# A nanobody against a Microbacterium DUF1905 protein

The surface covered by this nanobody was a patch of β-strands and neighbouring loops on a DUF1905 domain-containing protein from Microbacterium. Every structure and outcome described here was computed, and none was measured.

Target sequence: MADPRLEVYRRDQVYPVRMIIEFDGDVFRWDAREDSAWFFTAVPPELSEEIREIPRPYRGFGSVRVRAQIGGSEWSTSIFPGSSGSYVLPLKKKVRDAESLVEGGPVSVRLEVLDG

Starting nanobody: EVQLVESGGGLVQPGGSLRLSCAASGVTFFLFQMGWFRQAPGKGREFVATHESFGPNGRTNYADSVKGRFTISRDNAGNSVYLQMNSLRAEDTAVYYCLFDTLSDPEDVEEEAYWGQGTQVTVSS

Co-folded model of the target and the binder:
């Protein structure tokens, strides 16, 4: 009945508020090498800027841990800084298969930013 | 096993130049980001520069203190990263560490980070 998205409403007195974003994007392919293809979707620039401003230790190259949800698939992963300052979400094969994601096709994503 | 080998450090006069290299071996994974941190005596480790290999034309980022003087680049195979350091100042004296941040296995994506052993850069008049 209640789903994880309602956690924010239950914590109106508790600070800090967990950041949850939702967006629609496209699946795109990136060929790092001829024998390995990677698939991603980009977090929109405005939402990427909001994520970048969350205070956290910035000792590495700036990946951000997230709980991702696409359709019925939910998993923990990271988003990575990409071109033009937008973060990118890697789309592993298990998720692509389960949610019928294809290169150039649409994807609807929910991300919960996790404390690092 | 992944191994990082740094080279190119040394002693140089103010205003001089050095070129640091970091070569990775044993890498069979996607090298997402490569870059440099530095640590001066008695101080914490400081970000210097990154080269992201993601996207059609990987992004570079620089610490404000080195912009315009340092240039990061990588080879076409993506297993080496370089730091061209020009107009060196005494404040650039530090041990320079390369850092490789990788994504393994496109089917079951995992992030791993590897640090080099460091190479000493000394800028002394």
């Amino acid at each position: 009945m209640a789903d994880p998205r309602l956690e924010v409403y239950r914590r109106d007195q508790v600070y800090p508020v967990r950041m949850i974003i939702e967006f629609d994007g496209d699946v795109f392919r990136w060929d790092a090498r001829e024998d390995s293809a990677w698939f991603f979707t980009a977090v929109p620039p405005e939402l990427s800027e909001e994520i970048r401003e969350i205070p956290r230790p910035y000792r590495g190259f700036g990946s951000v841990r997230v709980r991702a949800q696409i359709g019925g698939s939910e998993w923990s992963t990271s988003i990575f800084p990409g071109s033009s300052g937008s973060y990118v979400l890697p789309l592993k094969k298990k998720v692509r298969d389960a949610e019928s994601l294809v290169e150039g096709g649409p994807v609807s994503v929910r991300l919960e930013v996790l404390d690092g | 096993e992944v191994q990082l080998v740094e080279s190119g450090g040394g002693l140089v006069q103010p205003g001089g130049s050095l070129r640091l290299s970091c070569a990775a071996s044993g890498v069979t994974f996607f090298l997402f980001q490569m870059g440099w941190f530095r640590q001066a005596p008695g101080k914490g480790r400081e970000f210097v520069a990154t080269h992201e290999s993601f996207g059609p034309n990987g992004r570079t980022n620089y610490a404000d203190s080195v912009k315009g003087r340092f240039t990061i680049s990588r080879d076409n195979a993506g297993n080496s990263v370089y730091l061209q350091m020009n107009s060196l100042r005494a404040e650039d004296t530090a041990v320079y560490y390369c850092l490789f941040d990788t994504l393994s296995d496109p089917e079951d994506v995992e992030e791993e980070a590897y640090w080099g052993q460091g190479t000493q850069v000394t800028v002394s008049s």

Residues are numbered sequentially along each chain, without an antibody scheme, and all mutations were in the nanobody.

The target's strands presented the aromatic residues W30, W38, F40 and F80, which the starting nanobody covered with F30 and F32 of CDR1, F54 of CDR2, and much of CDR3. A target loop offered F61 to nanobody Q33, F37, T50, L99 and D101, while CDR3 also reached target K92 and K93. This design served as the first lead.

## 1. P106->T

P106, in CDR3, rested against target W38. With threonine there, the nanobody was predicted to bind worse, and the mutation was dropped. No reliable binding pose emerged. Proline may have mattered both as a nonpolar partner for the indole ring and as a restraint on the loop.

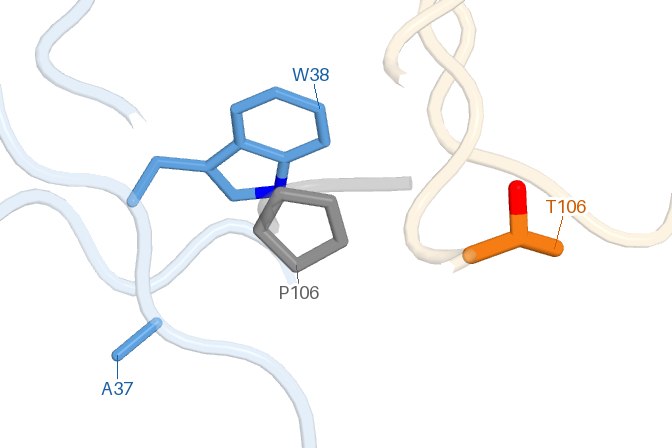
P106->T near target A37 and W38, with the variant laid onto the earlier pose, the old side chain gray, the new one orange and target residues blue. In every panel, a dashed line is a polar contact in that particular model; the text goes by what most predictions agree on, which may be fewer bonds.

## 2. G35->Y + L103->F

G35 of CDR1 only grazed target F61, whereas L103 of CDR3 lay against target W38 and F80. Predicted binding worsened, and the current lead stayed. The variant could not be placed with confidence. Both mutations added bulk, so crowding was plausible, but neither could be blamed individually.

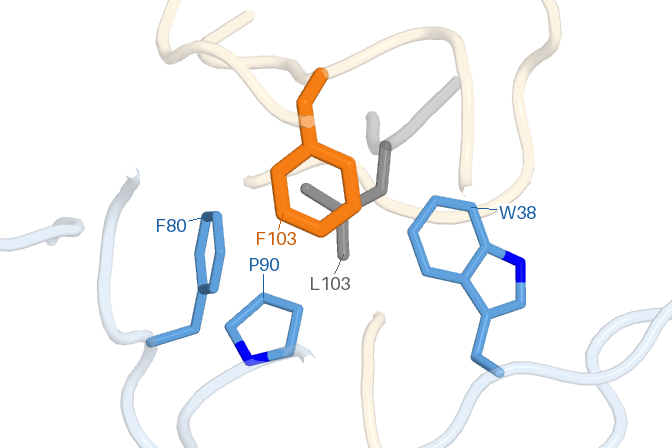
L103->F with target W38, F80 and P90.

## 3. E52->D + S53->A + E107->Y

In CDR2, E52 contacted target P81 and S53 brushed target W30. E107 of CDR3 leaned on target K93, with a hydrogen bond between their backbones. The variant was predicted to bind worse and was set aside. Its pose was uncertain, though removing an acid beside a lysine was one possible cost.

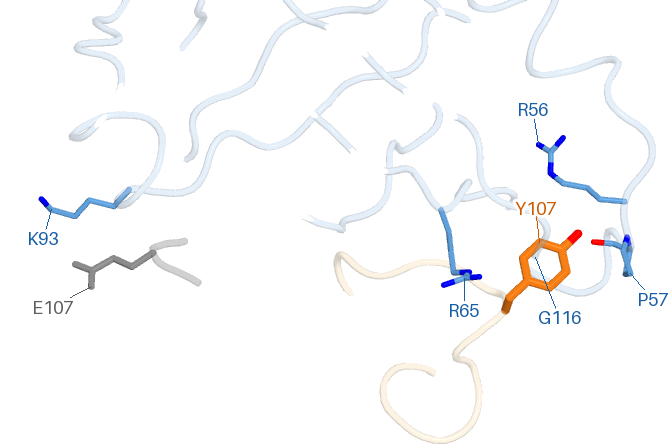
E107->Y, laid onto the earlier pose, with target R56, P57, R65, K93 and G116.

## 4. D105->S

D105 of CDR3 made only marginal contact with target W38. Serine left predicted binding about the same, so the current lead was retained. S105 was just as peripheral, although nanobody L103 gained contact with target F40. The charge at this position appeared dispensable.

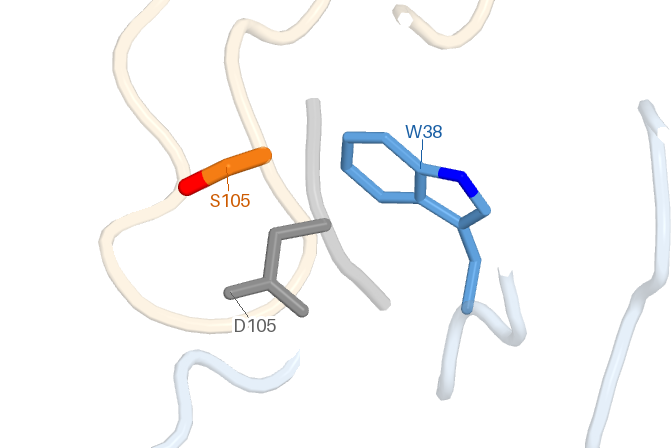
D105->S beside target W38, with the old nanobody laid onto the new pose.

## 5. G35->A + L99->V + D105->E

Target F61 was packed against L99 of CDR3 and lightly touched by nanobody G35, while D105 skimmed target W38. The prediction hardly changed, and the mutations were not kept. V99 still met target F61, A35 grazed target G60, and E105 stayed marginal. Nanobody F37 lost target F61, and nanobody R59 gained target R52. These conservative exchanges seemed tolerable as a group.

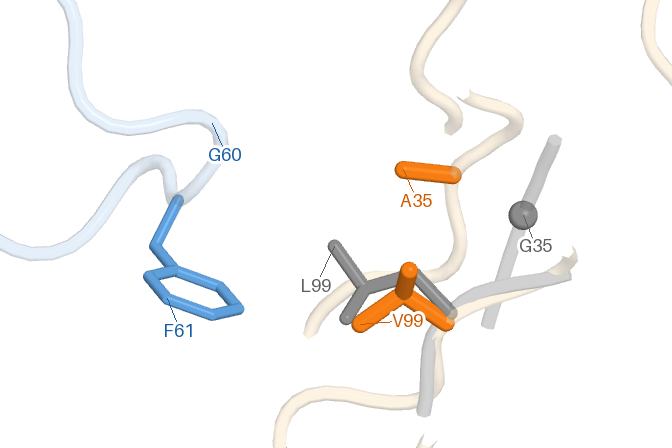
L99->V + G35->A with target G60 and F61.

## 6. S53->L + E107->W

Nanobody S53 sat at the edge of target W30, and E107 held the backbone of target K93. This pair was predicted to bind worse and was discarded. No dependable complex was modelled. As in variant 3, an aromatic residue had replaced the acid at 107, but position 53 changed both times, leaving the cause unresolved.

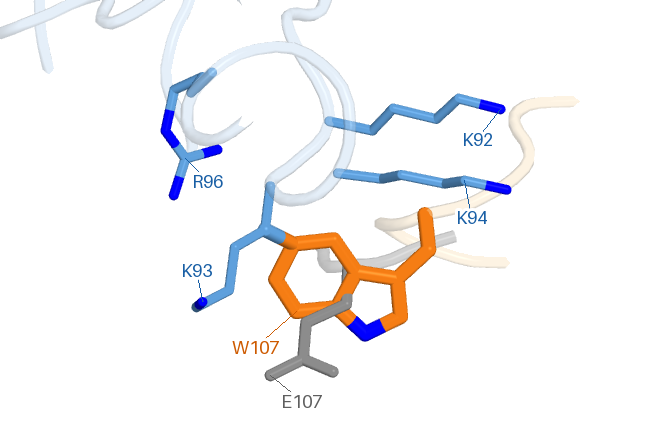
E107->W with target K92, K93, K94 and R96.

## 7. F30->Y + P106->T

Nanobody F30 nestled among target W30, A32 and W38, and P106 also touched that W38. Worse binding was predicted, so the current lead stood. The variant found no convincing pose. Since P106->T had done the same alone, the result said little about the tyrosine.

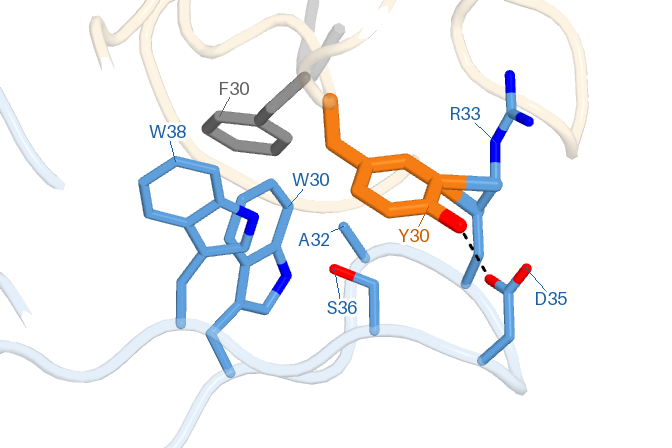
F30->Y with target W30, A32, R33, D35, S36 and W38.

## 8. F29->G + F30->L + D105->S

In CDR1, F29 scarcely reached target R33, while F30 contacted target W30, A32 and W38. D105 lay at the fringe of target W38. The variant was predicted to bind better and became the current lead.

G29 had no persistent contact, L30 lay on target W38, and S105 remained peripheral, so the contacts did not explain the gain. Because D105->S alone had been neutral, the smaller CDR1 side chains were the likelier cause, perhaps by letting the loop settle more easily.

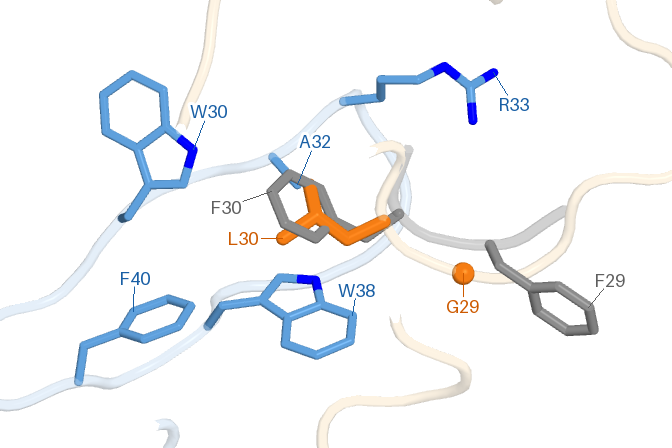
F30->L + F29->G with target W30, A32, R33, W38 and F40.

## 9. E107->D + V109->P

In the current lead, E107 only brushed target K92 and K93, and its CDR3 neighbour V109 contacted target W38, P90 and K92. Predicted binding improved, and both mutations were carried forward.

D107 lay against target K93, made the backbone hydrogen bond with it, and formed a salt bridge with target R96. P109 kept target P90 and K92. Elsewhere, nanobody F37 met target G60, and nanobody R59 approached the similarly charged target R52. A shorter acid and a stiffer backbone may have fitted CDR3 to the basic patch, though their contributions were not separated.

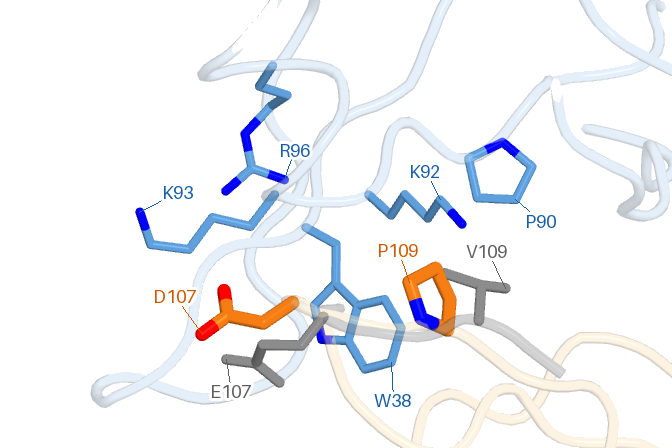
V109->P + E107->D with target W38, P90, K92, K93 and R96.

## 10. S105->L

Nanobody S105 made only glancing contact with target W38. The leucine variant was predicted to bind far worse and was rejected. It yielded no trustworthy pose. Aspartate, glutamate and serine had all been tolerated here, suggesting that this part of the loop needed a polar residue despite the nearby tryptophan.

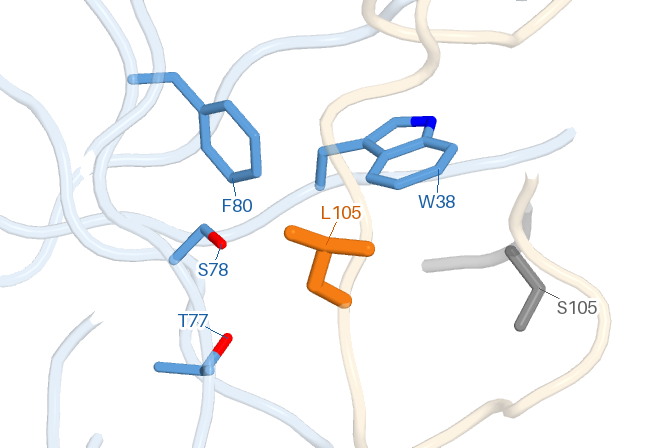
S105->L, laid onto the earlier pose, with target W38, T77, S78 and F80.

## 11. R59->Q + P109->Y

R59 of CDR2 lay near the positive charge of target R52, and P109 rested on target P90 and K92. The variant was predicted to bind about as well as the current lead, which was kept.

Q59 touched target S83. Y109 spread across target W38, F40, P90, L91 and K92 and hydrogen-bonded to the backbone of target F39, but nanobody D107 lost its salt bridge to target R96. That loss may have offset the broader packing.

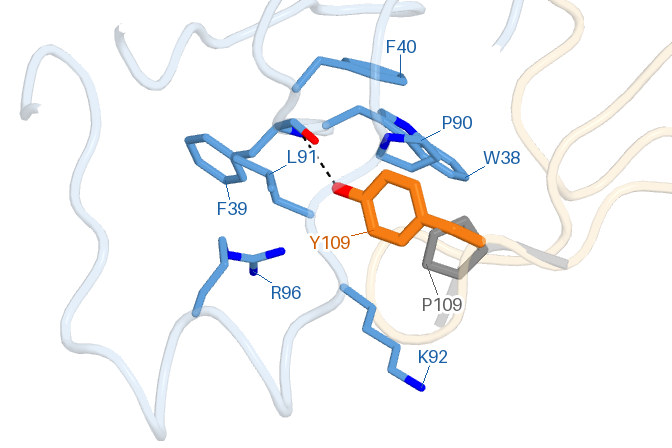
P109->Y with target W38, F39, F40, P90, L91, K92 and R96.

## 12. L30->H + T50->S

Nanobody L30 by now contacted target W30, A32, W38 and F40, while T50 of CDR2 grazed target G60. Predicted binding was essentially unchanged, and neither mutation was adopted.

In a shifted pose, H30 kept those partners except F40, and S50 met target F61. Nanobody F37 left target G60, and nanobody R59 moved away from target R52. Lost packing and relieved repulsion may have roughly balanced.

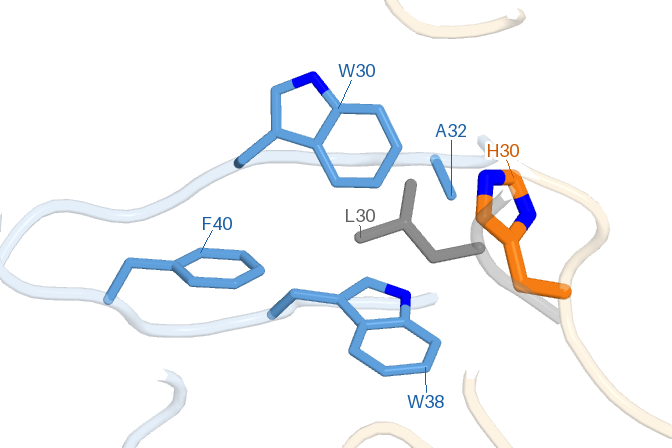
L30->H with target W30, A32, W38 and F40.

## 13. F54->W + R59->Q + P109->F

Nanobody F54 sat against target W30, F40 and V88, R59 was near target R52, and P109 touched target P90 and K92. Together the mutations were predicted to worsen binding and were dropped.

W54 contacted target W30, P81, G82 and V88, but no longer F40. Q59 and F109 packed much as their counterparts had in variant 11, and the salt bridge to target R96 was again lost. Nanobody E52 gained a hydrogen bond to the backbone of target S83. The comparison cast suspicion on the bulkier tryptophan, although F109 also lacked the tyrosine's hydrogen bond.

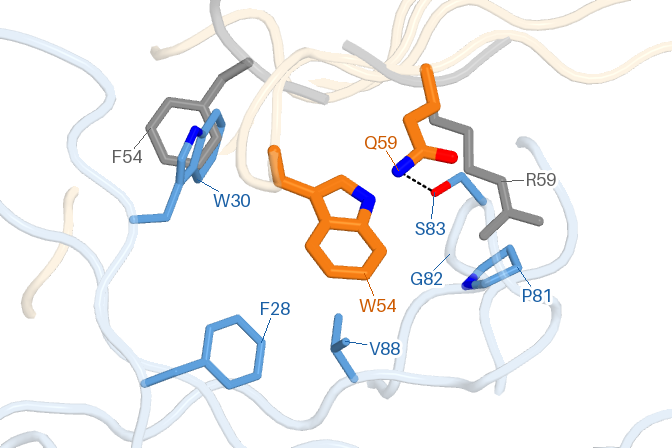
F54->W + R59->Q with target F28, W30, P81, G82, S83 and V88, the old nanobody laid onto the new pose.

## 14. E111->P

E111 of CDR3 hydrogen-bonded to target S63 and S78. With proline, the nanobody was predicted to bind better, making this the current lead. P111 hardly touched target S78, and nanobody F37 lost target G60, so contacts did not account for the improvement. Proline may instead have favored the bound shape of CDR3.

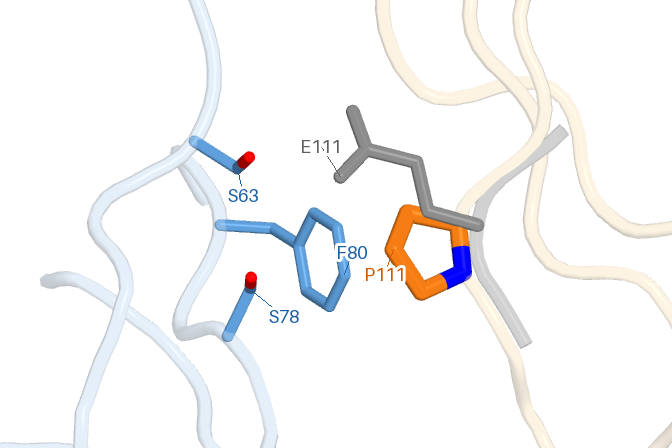
E111->P with target S63, S78 and F80.

## 15. D101->S + L103->I

In CDR3, D101 formed a salt bridge with target R5, and L103 covered target W38, F40 and F80. Better binding was predicted, and both mutations joined the current lead.

The pose shifted, with I103 keeping the same aromatic partners and S101 lightly touching target G60 and F61. Nanobody R59 gained a salt bridge with target E49. Nanobody Q33 lost a hydrogen bond to the backbone of target G62, and D107 lost its packing and backbone bond with target K93. The benefit may have come from this overall reseating, and could not be assigned to either mutation.

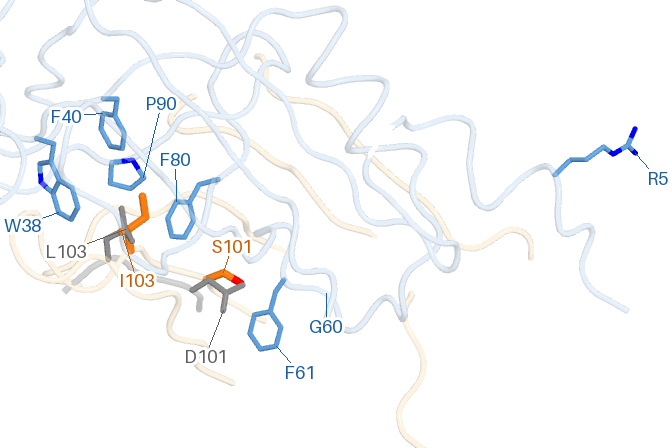
L103->I + D101->S with target R5, W38, F40, G60, F61, F80 and P90.

## 16. G55->L

G55 of CDR2 had no lasting contact with the target. Leucine made predicted binding far worse and was not retained. L55 reached target W30, G82 and S83, but nanobody I103 lost target F40, and framework F47 lost target Y58. The added side chain may have pushed the nanobody out of position, or disturbed a turn that needed glycine.

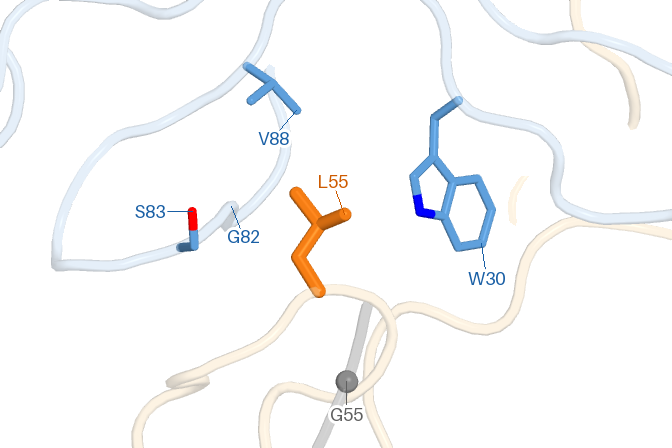
G55->L with target W30, G82, S83 and V88.

## 17. Q33->A + G55->L

Q33 of CDR1 lay against target F61, while G55 had no steady partner. This variant was predicted to bind far worse, leaving the current lead in place. A33 still touched target F61 and L55 met target G82 and S83, but nanobody I103 again lost target F40. G55->L was probably sufficient to explain the decline, obscuring any effect of the alanine.

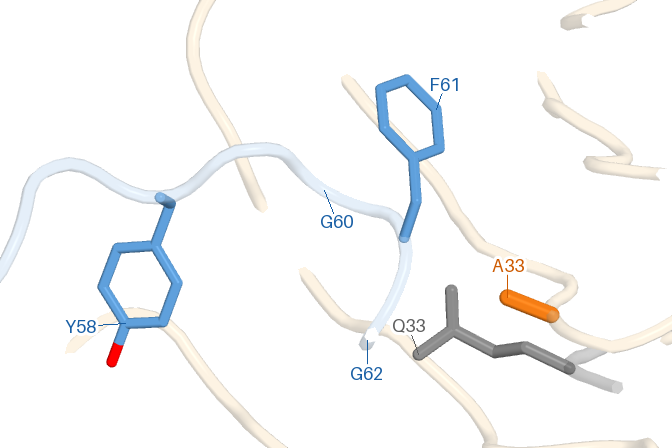
Q33->A with target Y58, G60, F61 and G62.

## The resulting design

The best design was variant 15: EVQLVESGGGLVQPGGSLRLSCAASGVTGLLFQMGWFRQAPGKGREFVATHESFGPNGRTNYADSVKGRFTISRDNAGNSVYLQMNSLRAEDTAVYYCLFSTISSPDDPEPEAYWGQGTQVTVSS

It carried F29->G + F30->L + D101->S + L103->I + D105->S + E107->D + V109->P + E111->P. It was predicted to bind far better than the starting nanobody, with moderate confidence in the modelled interface.

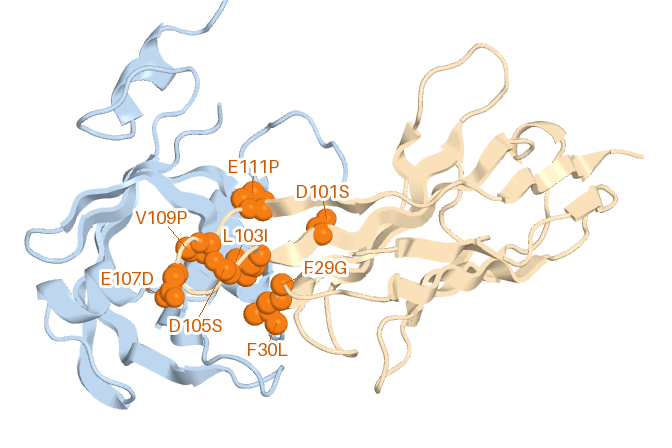
The whole final complex, with the target pale blue, the nanobody pale orange and side chains that differ from the start as orange spheres.

## What this target wants from a binder

The predictions favored hydrophobic cover for the target's aromatic strands. Nanobody L30, F32, F54, I103 and P106 supplied it over target W30, W38, F40 and F80, with aliphatic side chains sufficing at 30 and 103. Nanobody Q33, F37, F47, L99 and A113 formed a mostly nonpolar seat for the target loop bearing Y58, G60 and F61. Nanobody R59 paired with target E49, despite the nearby target R52.

Loop shape also appeared to matter. The favored CDR3 had prolines at 106, 109 and 111, serines at 101 and 105, and aspartate at 107, although several of these arrived only in combination.

The predictions argued most strongly against leucine in place of nanobody G55 or S105, and also against threonine at 106. Aromatics at 35, 103 or 107 and tryptophan at 54 were suspect, having appeared only in combinations predicted to bind worse. Overall, the predictions favored compact side chains and a restrained CDR3 over extra contacts made with added bulk.